# Binding the CZB domain-containing protein from Campylobacterales, one mutation at a time

The target is the CZB domain-containing protein from Campylobacterales, and the binder is a 92-residue minibinder.

Target sequence: MSLAKLDHIIWKVNTYLSVIEGKEVFNFVDYHNCRLGKWYYEGDGKRGFSKVLSYKDLETPHSDVHNATKLIFDVLKSSPEDIKEIEKHLIAMEESSKKVFEVLDKILQEKDETLN

Starting binder sequence: MIKIYVALFLPGEEEPLLVLVEYKGKLRYYARGKWKVIKEKYEKLMKKFLEKQAEVLRELAENGKIILDKVFESEEYNENLKKLIEELIKNQ

Predicted starting complex, target first:
Amino acid sequence: MSLAKLDHIIWKVNTYLSVIEGKEVFNFVDYHNCRLGKWYYEGDGKRGFSKVLSYKDLETPHSDVHNATKLIFDVLKSSPEDIKEIEKHLIAMEESSKKVFEVLDKILQEKDETLN
Amino acid sequence: MIKIYVALFLPGEEEPLLVLVEYKGKLRYYARGKWKVIKEKYEKLMKKFLEKQAEVLRELAENGKIILDKVFESEEYNENLKKLIEELIKNQ
């Protein structure tokens, strides 16, 4: 669980770096193929947590984080001087990121309650 | 005088993902092998968002939620950070 939160923050930091450098500094992957997505669809997350009530709630905010980065990359290519548009997508990314953290915390809490 | 806002080192890596500082009135970052000045148009935006990430990571490490070798080191740290800061000061 802690590695999922770290990987999520690394994704965001790389998005910020792309903004200040004015170009993509890391390869975009869709939300199924990042480490968290693989954990969720193919890995230990599915096996260990798929029956937890809040588990299904992770998908949408997780995909929204990735989509915000994709939109930022589009702005950097087409209209890099549009700081307001970049900021708009960064705000959306952070709002979705907050939900990812909240859902991950709920999943962990619900798992602990199930084990009682 | 130098202010270090972010010093993010991934576990097991000697190169940082990001160092963010203020030095001689400019916001500067080290990433991908180079020091650069953040363009004025991005200064407020990036300082706000990057400081928030460092706070989140520091809180997670202090509460035992994650273990990062060097992410939450404060103003003085590991030998690698010290070398990078000395290089910045020497070249400015």
């Amino acid at each position: 669980m802690s590695l999922a939160k770290l990987d999520h923050i690394i994704w965001k930091v790389n998005t910020y770096l792309s903004v200040i450098e004015g170009k993509e500094v890391f390869n975009f992957v869709d939300y199924h193929n990042c480490r968290l997505g693989k954990w969720y669809y193919e890995g230990d997350g599915k096996r260990g947590f798929s029956k937890v009530l809040s588990y299904k709630d992770l998908e949408t905010p997780h995909s929204d984080v990735h989509n915000a980065t994709k939109l930022i990359f589009d702005v950097l290519k087409s209209s890099p001087e549009d700081i307001k548009e970049i900021e708009k997508h960064l705000i959306a990314m952070e709002e979705s990121s907050k939900k990812v953290f909240e859902v991950l915390d709920k999943i962990l809490q619900e798992k602990d309650e199930t084990l009682n | 005088m130098i202010k270090i806002y972010v010093a993010l080192f991934l576990p097991g890596e000697e190169e940082p993902l990001l160092v963010l500082v203020e030095y001689k009135g400019k916001l500067r970052y080290y990433a991908r092998g180079k020091w650069k000045v953040i363009k004025e148009k991005y200064e407020k935006l990036m300082k706000k968002f990057l400081e928030k990430q460092a706070e989140v990571l520091r809180e997670l490490a202090e509460n035992g939620k994650i273990i990062l070798d060097k992410v939450f080191e404060s103003e003085e740290y590991n030998e690698n950070l010290k070398k990078l800061i000395e290089e910045l000061i020497k070249n400015q």

Every structure and binding effect described here was computed from structure-based predictions; none was measured.

## The third strand and the first helix

The first step made three mutations to the starting design: A to F at position 31, L to I at position 45 and K to H at position 52. Binding by this variant was predicted to surpass that of the starting design. Position 31 is on the binder's third strand, where A31 had touched only the target's L17. F31 reached L17, E21 and V25. On the first helix, I45 kept the target's E87 and L90 and added Y16, while H52 lay against E94, where K52 had made no steady contact. The larger, aromatic F31 probably helped by covering more nonpolar surface, but the three mutations were not separated. All three were carried forward, and this variant became the reference.

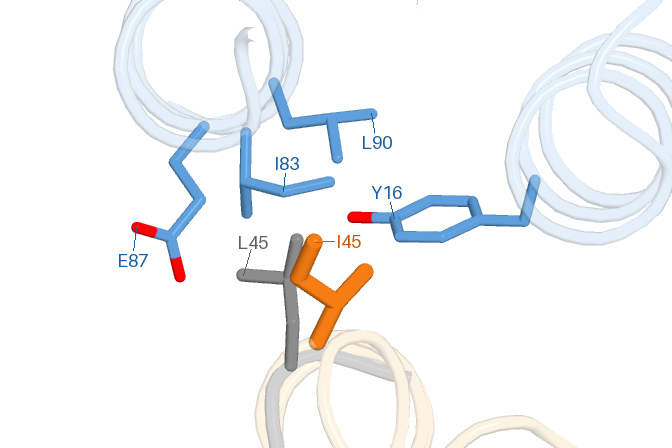
Close-up of the L to I mutation at position 45, with the old side chain in gray, the new one in orange, and target residues Y16, I83, E87 and L90 in blue. Throughout, dashed lines are the polar contacts of just the one model drawn; the text follows the consensus of the predictions, so the two can differ.

The next step was K to R at position 44, also on the first helix. So, the R44 variant versus the reference: the two were predicted to bind about the same. K44 had made only marginal contact with the target's E87, and R44 formed a salt bridge with it. Both side chains are positively charged, and the extra salt bridge may simply have added too little to matter. The reference kept K44.

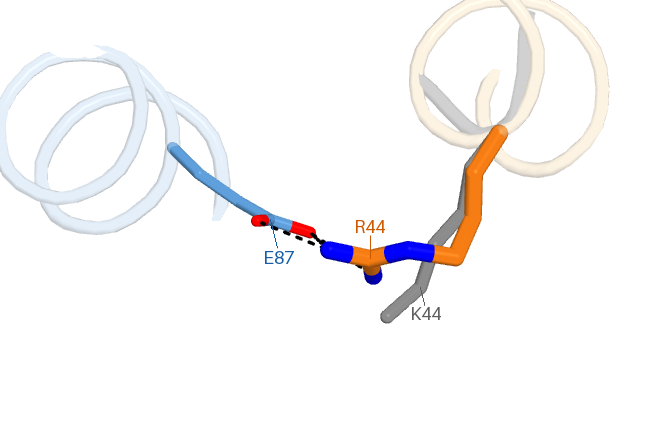
Close-up of the K to R mutation at position 44, with target residue E87.

Two mutations followed together: Y to K at position 29 and I to A at position 45. After them, the predicted affinity for the target was far lower. In the reference, Y29 on the third strand rested against the target's I20 and E21 and hydrogen-bonded to E21, while I45 sat among Y16, E87 and L90. The prediction did not settle on a trustworthy placement for the variant, so its new contacts can't be read. A plausible reason is that the pair removed an aromatic ring and most of a nonpolar side chain at once; which loss mattered more is unknown. The reference was unchanged.

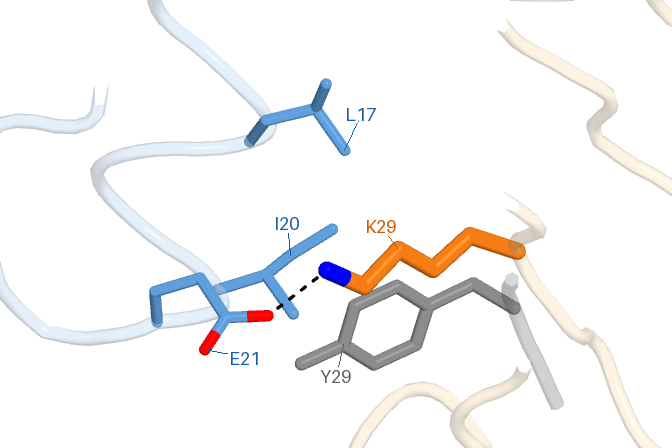
Close-up of the Y to K mutation at position 29, with target residues L17, I20 and E21.

## The loop after the helix, and the helix face

This step was a single mutation, K to L at position 65, in the loop that follows the first helix. Binding by the L65 variant was predicted to surpass that of the reference. K65 had touched the target's S2; L65 touched S2 and also L3. Elsewhere, V56 gained a contact with K5, and Q53 lost its hydrogen bond to E94. The likely benefit is a nonpolar side chain meeting a nonpolar neighbor, L3, in place of a charged one. With no other mutation in the step, the gain belongs to L65, which joined the reference.

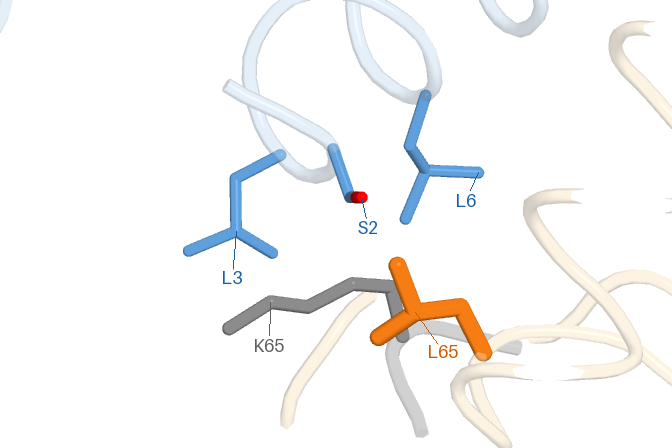
Close-up of the K to L mutation at position 65, with target residues S2, L3 and L6.

Next came I to F at position 45 together with V to I at position 56, both on the first helix. So, this variant versus the reference: the variant was predicted to bind weaker. F45 kept Y16, E87 and L90 and added V19, I83 and I86. I56 touched the same target residues as V56 had: K5, I9 and F101. K44 also picked up a salt bridge with E87. On the other side of the ledger, Y29 lost its packing against E21, and E59 lost its contact with K5. One inference is that the bulkier side chains disturbed neighboring contacts, though the pair can't be untangled. The reference kept I45 and V56.

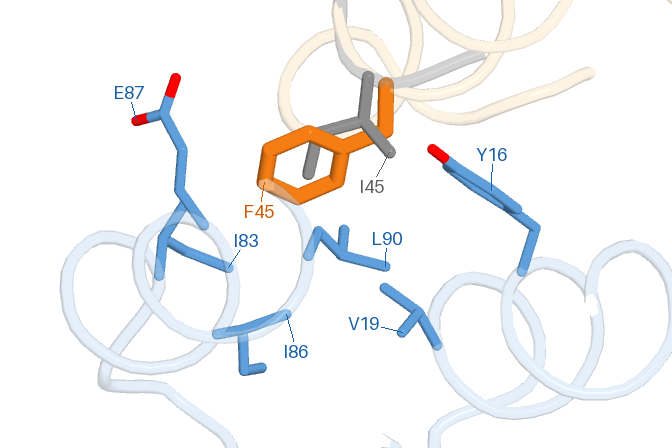
Close-up of the I to F mutation at position 45, with target residues Y16, V19, I83, I86, E87 and L90.

H to Y at position 52 was then tried alone. After this mutation, the predicted affinity was about the same. H52 and Y52 both lay against the target's E94, and no other contact changed. Two aromatic side chains appear interchangeable here, which fits a position with a single target neighbor. H52 stayed in the reference.

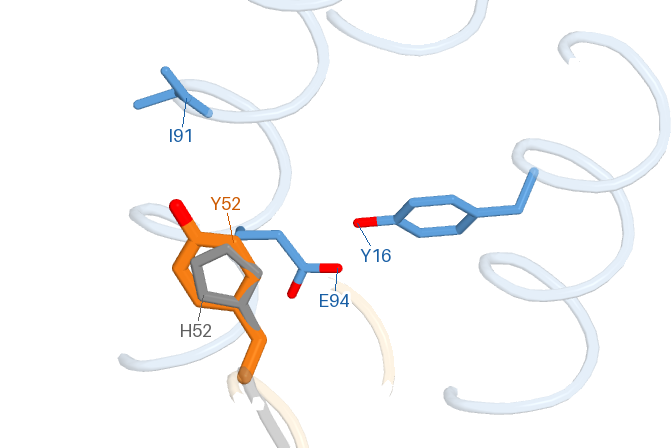
Close-up of the H to Y mutation at position 52, with target residues Y16, I91 and E94.

## The second strand and the start of the helix

The next step was L to I at position 17, on the binder's second strand. Binding by the I17 variant was predicted to resemble that of the reference. The binder's L17 had touched the target's V13, N14 and L17; I17 touched I10 instead. Nearby, the binder's L8 gained I9 and V13, and P11 gained L3. Both side chains are nonpolar and of the same size, so the new contacts may have offset the lost ones. The reference kept L17.

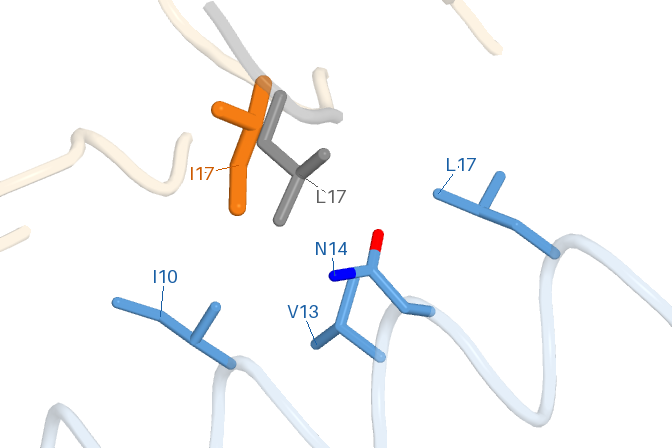
Close-up of the L to I mutation at position 17, with target residues I10, V13, N14 and L17.

Two helix mutations came next: K to L at position 41 and Q to E at position 53. So, this variant versus the reference: the variant was predicted to bind far weaker. K41, at the start of the helix, had paired with the target's E81 and touched I83; L41 kept only I83. Q53 had rested on I9 and hydrogen-bonded to K12. E53 formed a salt bridge with K12, but lost I9 and placed its negative charge close to E94. That repulsion is a reasonable suspect, but the step doesn't separate it from the change at position 41. Neither mutation was kept.

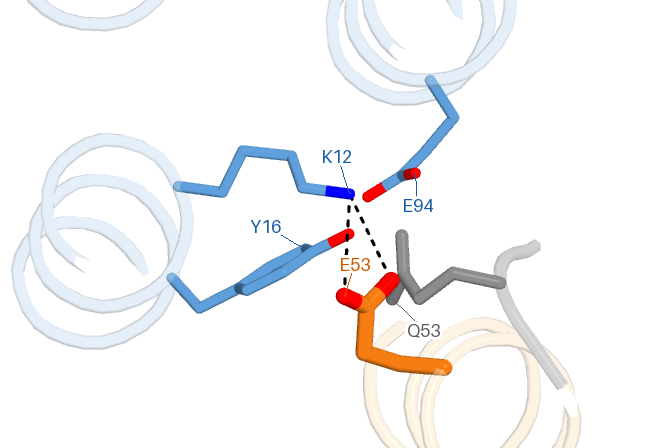
Close-up of the Q to E mutation at position 53, with the old binder laid onto the new pose and target residues K12, Y16 and E94.

Then K to E at position 41 was combined with L to V at position 60. After these mutations, the predicted affinity was lower. E41 still touched I83 but lost the salt bridge with E81. Further along the helix, L60 had covered the target's S2 and L6, while the shorter V60 had no steady contact. Q53 lost I9, N63 lost its hydrogen bond to S2, and L65 lost S2; the only gain was L8 touching V13. The reversed charge near E81 and the smaller side chain at 60 could each have contributed. The reference stayed as it was.

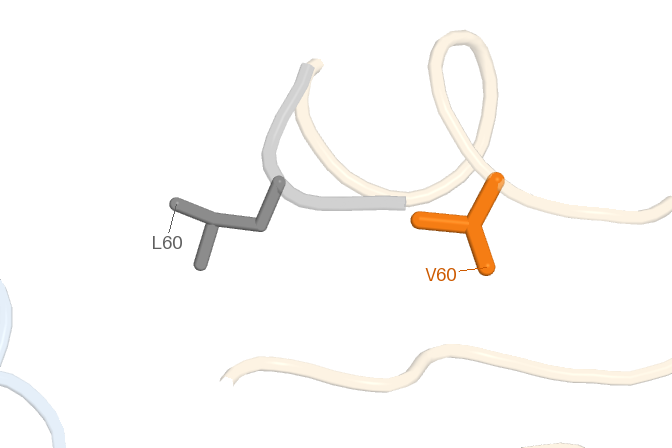
Close-up of the L to V mutation at position 60, with the old binder laid onto the new pose; no target residue is close enough to be drawn.

Position 41 was changed again, this time alone, from K to Y. Binding by the Y41 variant was predicted to be about equal to that of the reference. Y41 gave up the salt bridge with E81 but kept its contact with I83, and E59 gained a hydrogen bond to S2. This suggests the salt bridge contributes little on its own. K41 remained.

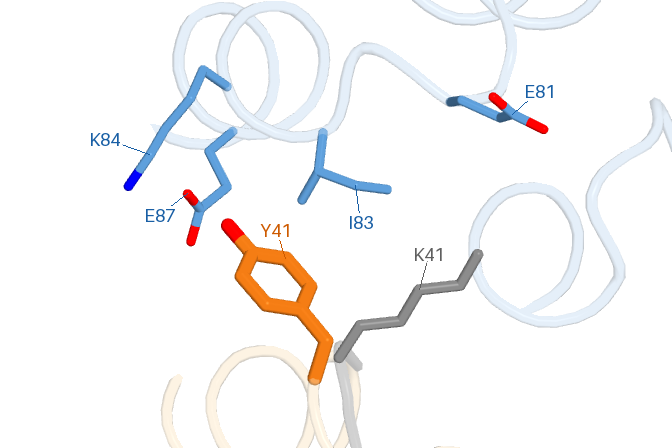
Close-up of the K to Y mutation at position 41, with target residues E81, I83, K84 and E87.

## Strand and helix together

Three mutations were made in this step: F to K at position 31, L to Q at position 57 and E to L at position 59. So, this variant versus the reference: the variant was predicted to bind far weaker. F31 had covered the target's L17, E21 and V25, and K31 only grazed the first two. L57 had sat on I9, but the polar Q57 found no steady contact. E59 had a salt bridge with K5 despite lying near the like-charged D105; L59 touched K5, I9 and F101 instead. R32 also lost its contacts with V25. Losing nonpolar cover at 31 and 57 is a likely factor, with no way to rank the three mutations. None was adopted.

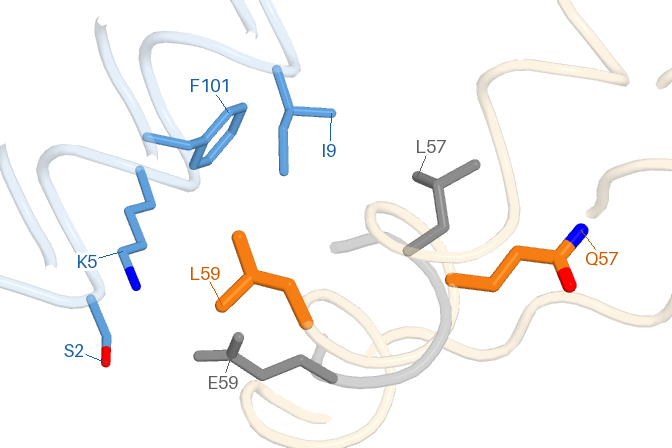
Close-up of the E to L mutation at position 59 and the L to Q mutation at position 57, with target residues S2, K5, I9 and F101.

I to F at position 45 returned, now with Q to A at position 53. After these mutations, the predicted affinity was far lower. The reference had I45 against Y16, E87 and L90, and Q53 on I9 with a hydrogen bond to K12. The variant's placement was too uncertain to list new contacts. Alanine can't make a side-chain hydrogen bond, so losing the link to K12 may have hurt, but F45 changed at the same time. The reference held.

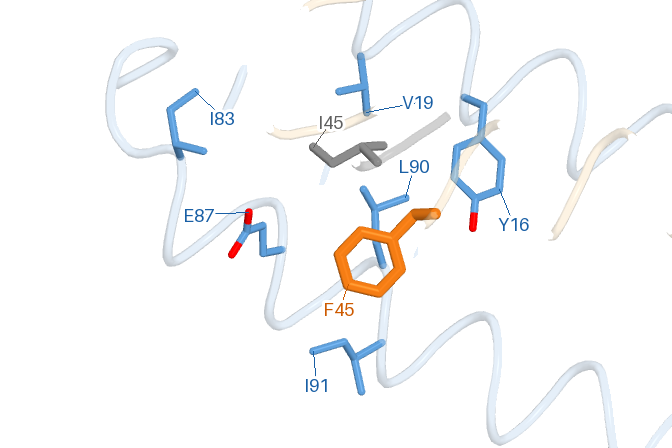
Close-up of the I to F mutation at position 45, with target residues Y16, V19, I83, E87, L90 and I91.

The following step combined L to F at position 17, F to R at position 31 and I to V at position 45. Binding by this variant was predicted to trail that of the reference. F17 touched the target's I10, V13 and N14, giving up L17. R31 kept L17 but lost E21 and V25, and the smaller V45 lost L90. Q53 gained a hydrogen bond to E94, while Y29 and R32 lost their packing on E21 and V25 respectively. Exchanging an aromatic ring for a charged chain at 31 may explain part of the drop; the mix prevents a firmer claim. All three positions kept their reference residues.

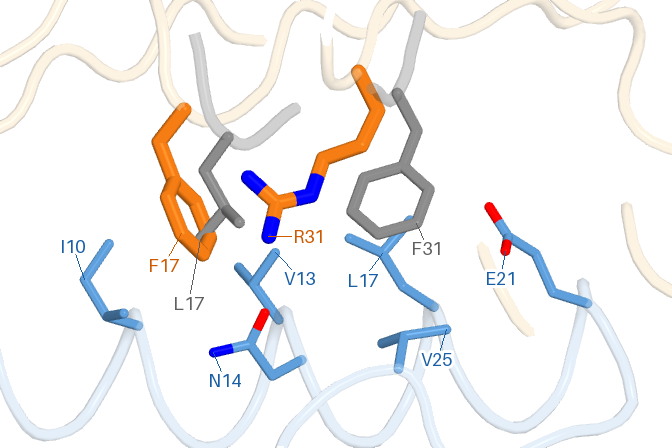
Close-up of the L to F mutation at position 17 and the F to R mutation at position 31, with target residues I10, V13, N14, L17, E21 and V25.

## The middle and far end of the helix

Next, F to M at position 49 was paired with Q to N at position 53. So, this variant versus the reference: the variant was predicted to bind tighter. M49 kept Y16 but lost V13. N53 kept I9 and the hydrogen bond to K12, and added one to E94. L60 gained I9, while V56 lost K5. An uncharged polar side chain suits a spot between a positive and a negative residue, which may account for some of the gain, though M49 could share the credit. Both mutations were carried into the new reference.

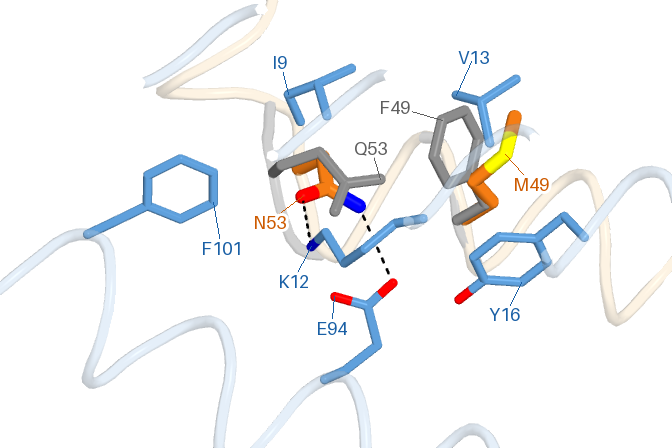
Close-up of the Q to N mutation at position 53 and the F to M mutation at position 49, with target residues I9, K12, V13, Y16, E94 and F101.

I to M at position 45 and L to E at position 60 came next. After these mutations, the predicted affinity was lower. M45 kept Y16 and L90 and exchanged E87 for V19. L60 had covered S2, L6 and I9; E60 kept only a hydrogen bond to S2. E59 lost K5, and L65 lost both S2 and L3, while L8 gained V13. A charged side chain is a poor substitute for leucine beside L6 and I9, a probable but unisolated cause. The reference kept I45 and L60.

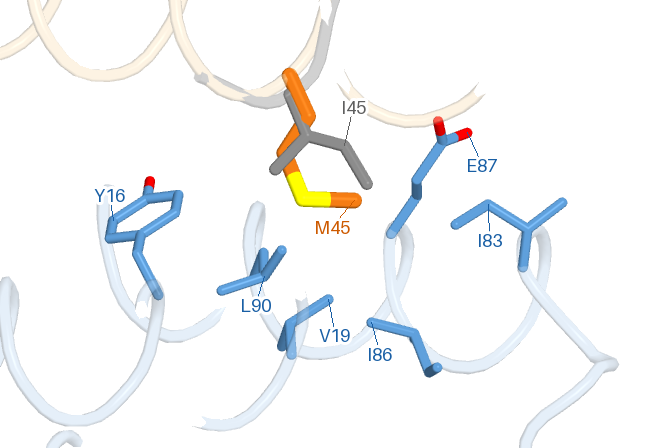
Close-up of the I to M mutation at position 45, with target residues Y16, V19, I83, I86, E87 and L90.

The last step was L to I at position 57, alone. Binding by the I57 variant was predicted to trail that of the reference. L57 had rested on the target's I9; I57 made no steady contact. The two side chains are equally nonpolar and equal in size, so their different shape is the likely reason. Here the drop belongs to one mutation, and L57 stayed.

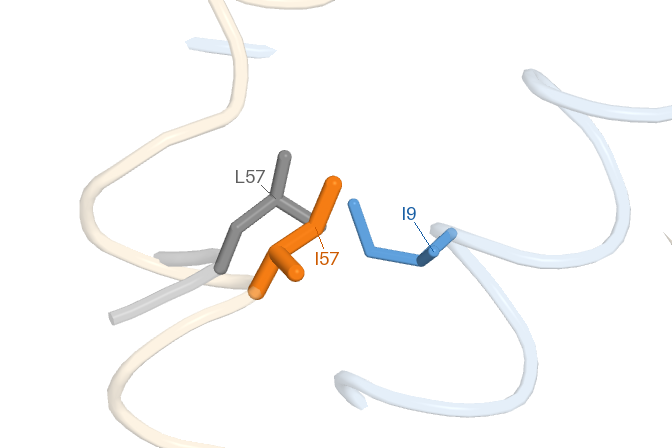
Close-up of the L to I mutation at position 57, with target residue I9.

The best design overall was therefore the reference set by the F49M and Q53N step. It carries F31, I45, M49, N53, H52 and L65, and was predicted to bind far better than the starting design, with a confidently modelled interface.

Final binder sequence: MIKIYVALFLPGEEEPLLVLVEYKGKLRYYFRGKWKVIKEKYEKIMKKMLEHNAEVLRELAENGLIILDKVFESEEYNENLKKLIEELIKNQ

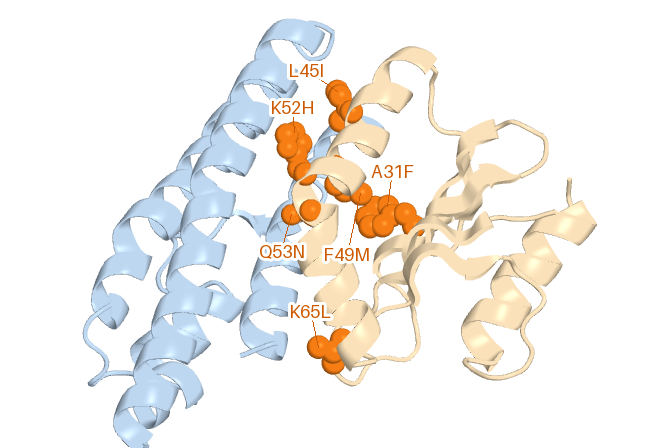
The whole final complex, with the target in pale blue, the binder in pale orange, and the side chains that differ from the starting design as orange spheres.

## What this target wants from a binder

The predictions favor a mostly nonpolar helix face with a few well-placed polar groups. The clearest lessons come from single mutations: leucine at 65, near S2 and L3, and leucine at 57, against I9. Even isoleucine was predicted to be worse at 57.

Leucine also looks preferable at 60, beside S2, L6 and I9, since both V and E appeared in weaker variants, though always with another mutation. Isoleucine at 45 has similar support: A, F, V and M all came in weaker combinations, never alone. At 31, phenylalanine fits L17, E21 and V25, and the predictions advise against K or R, again with shared blame.

Position 53 sits between K12 and E94 and seems to want a short, neutral side chain that can hydrogen-bond; asparagine did best, while E and A appeared in much weaker pairs. Y29, near I20 and E21, is best left alone, although its only test was a combined one.

Other positions are more forgiving. R at 44, Y at 52, I at 17 and Y at 41 each left predicted binding about the same, so an added or lost salt bridge at the helix start need not change much. The main things to avoid are charge on the nonpolar patches and negative charge near E94.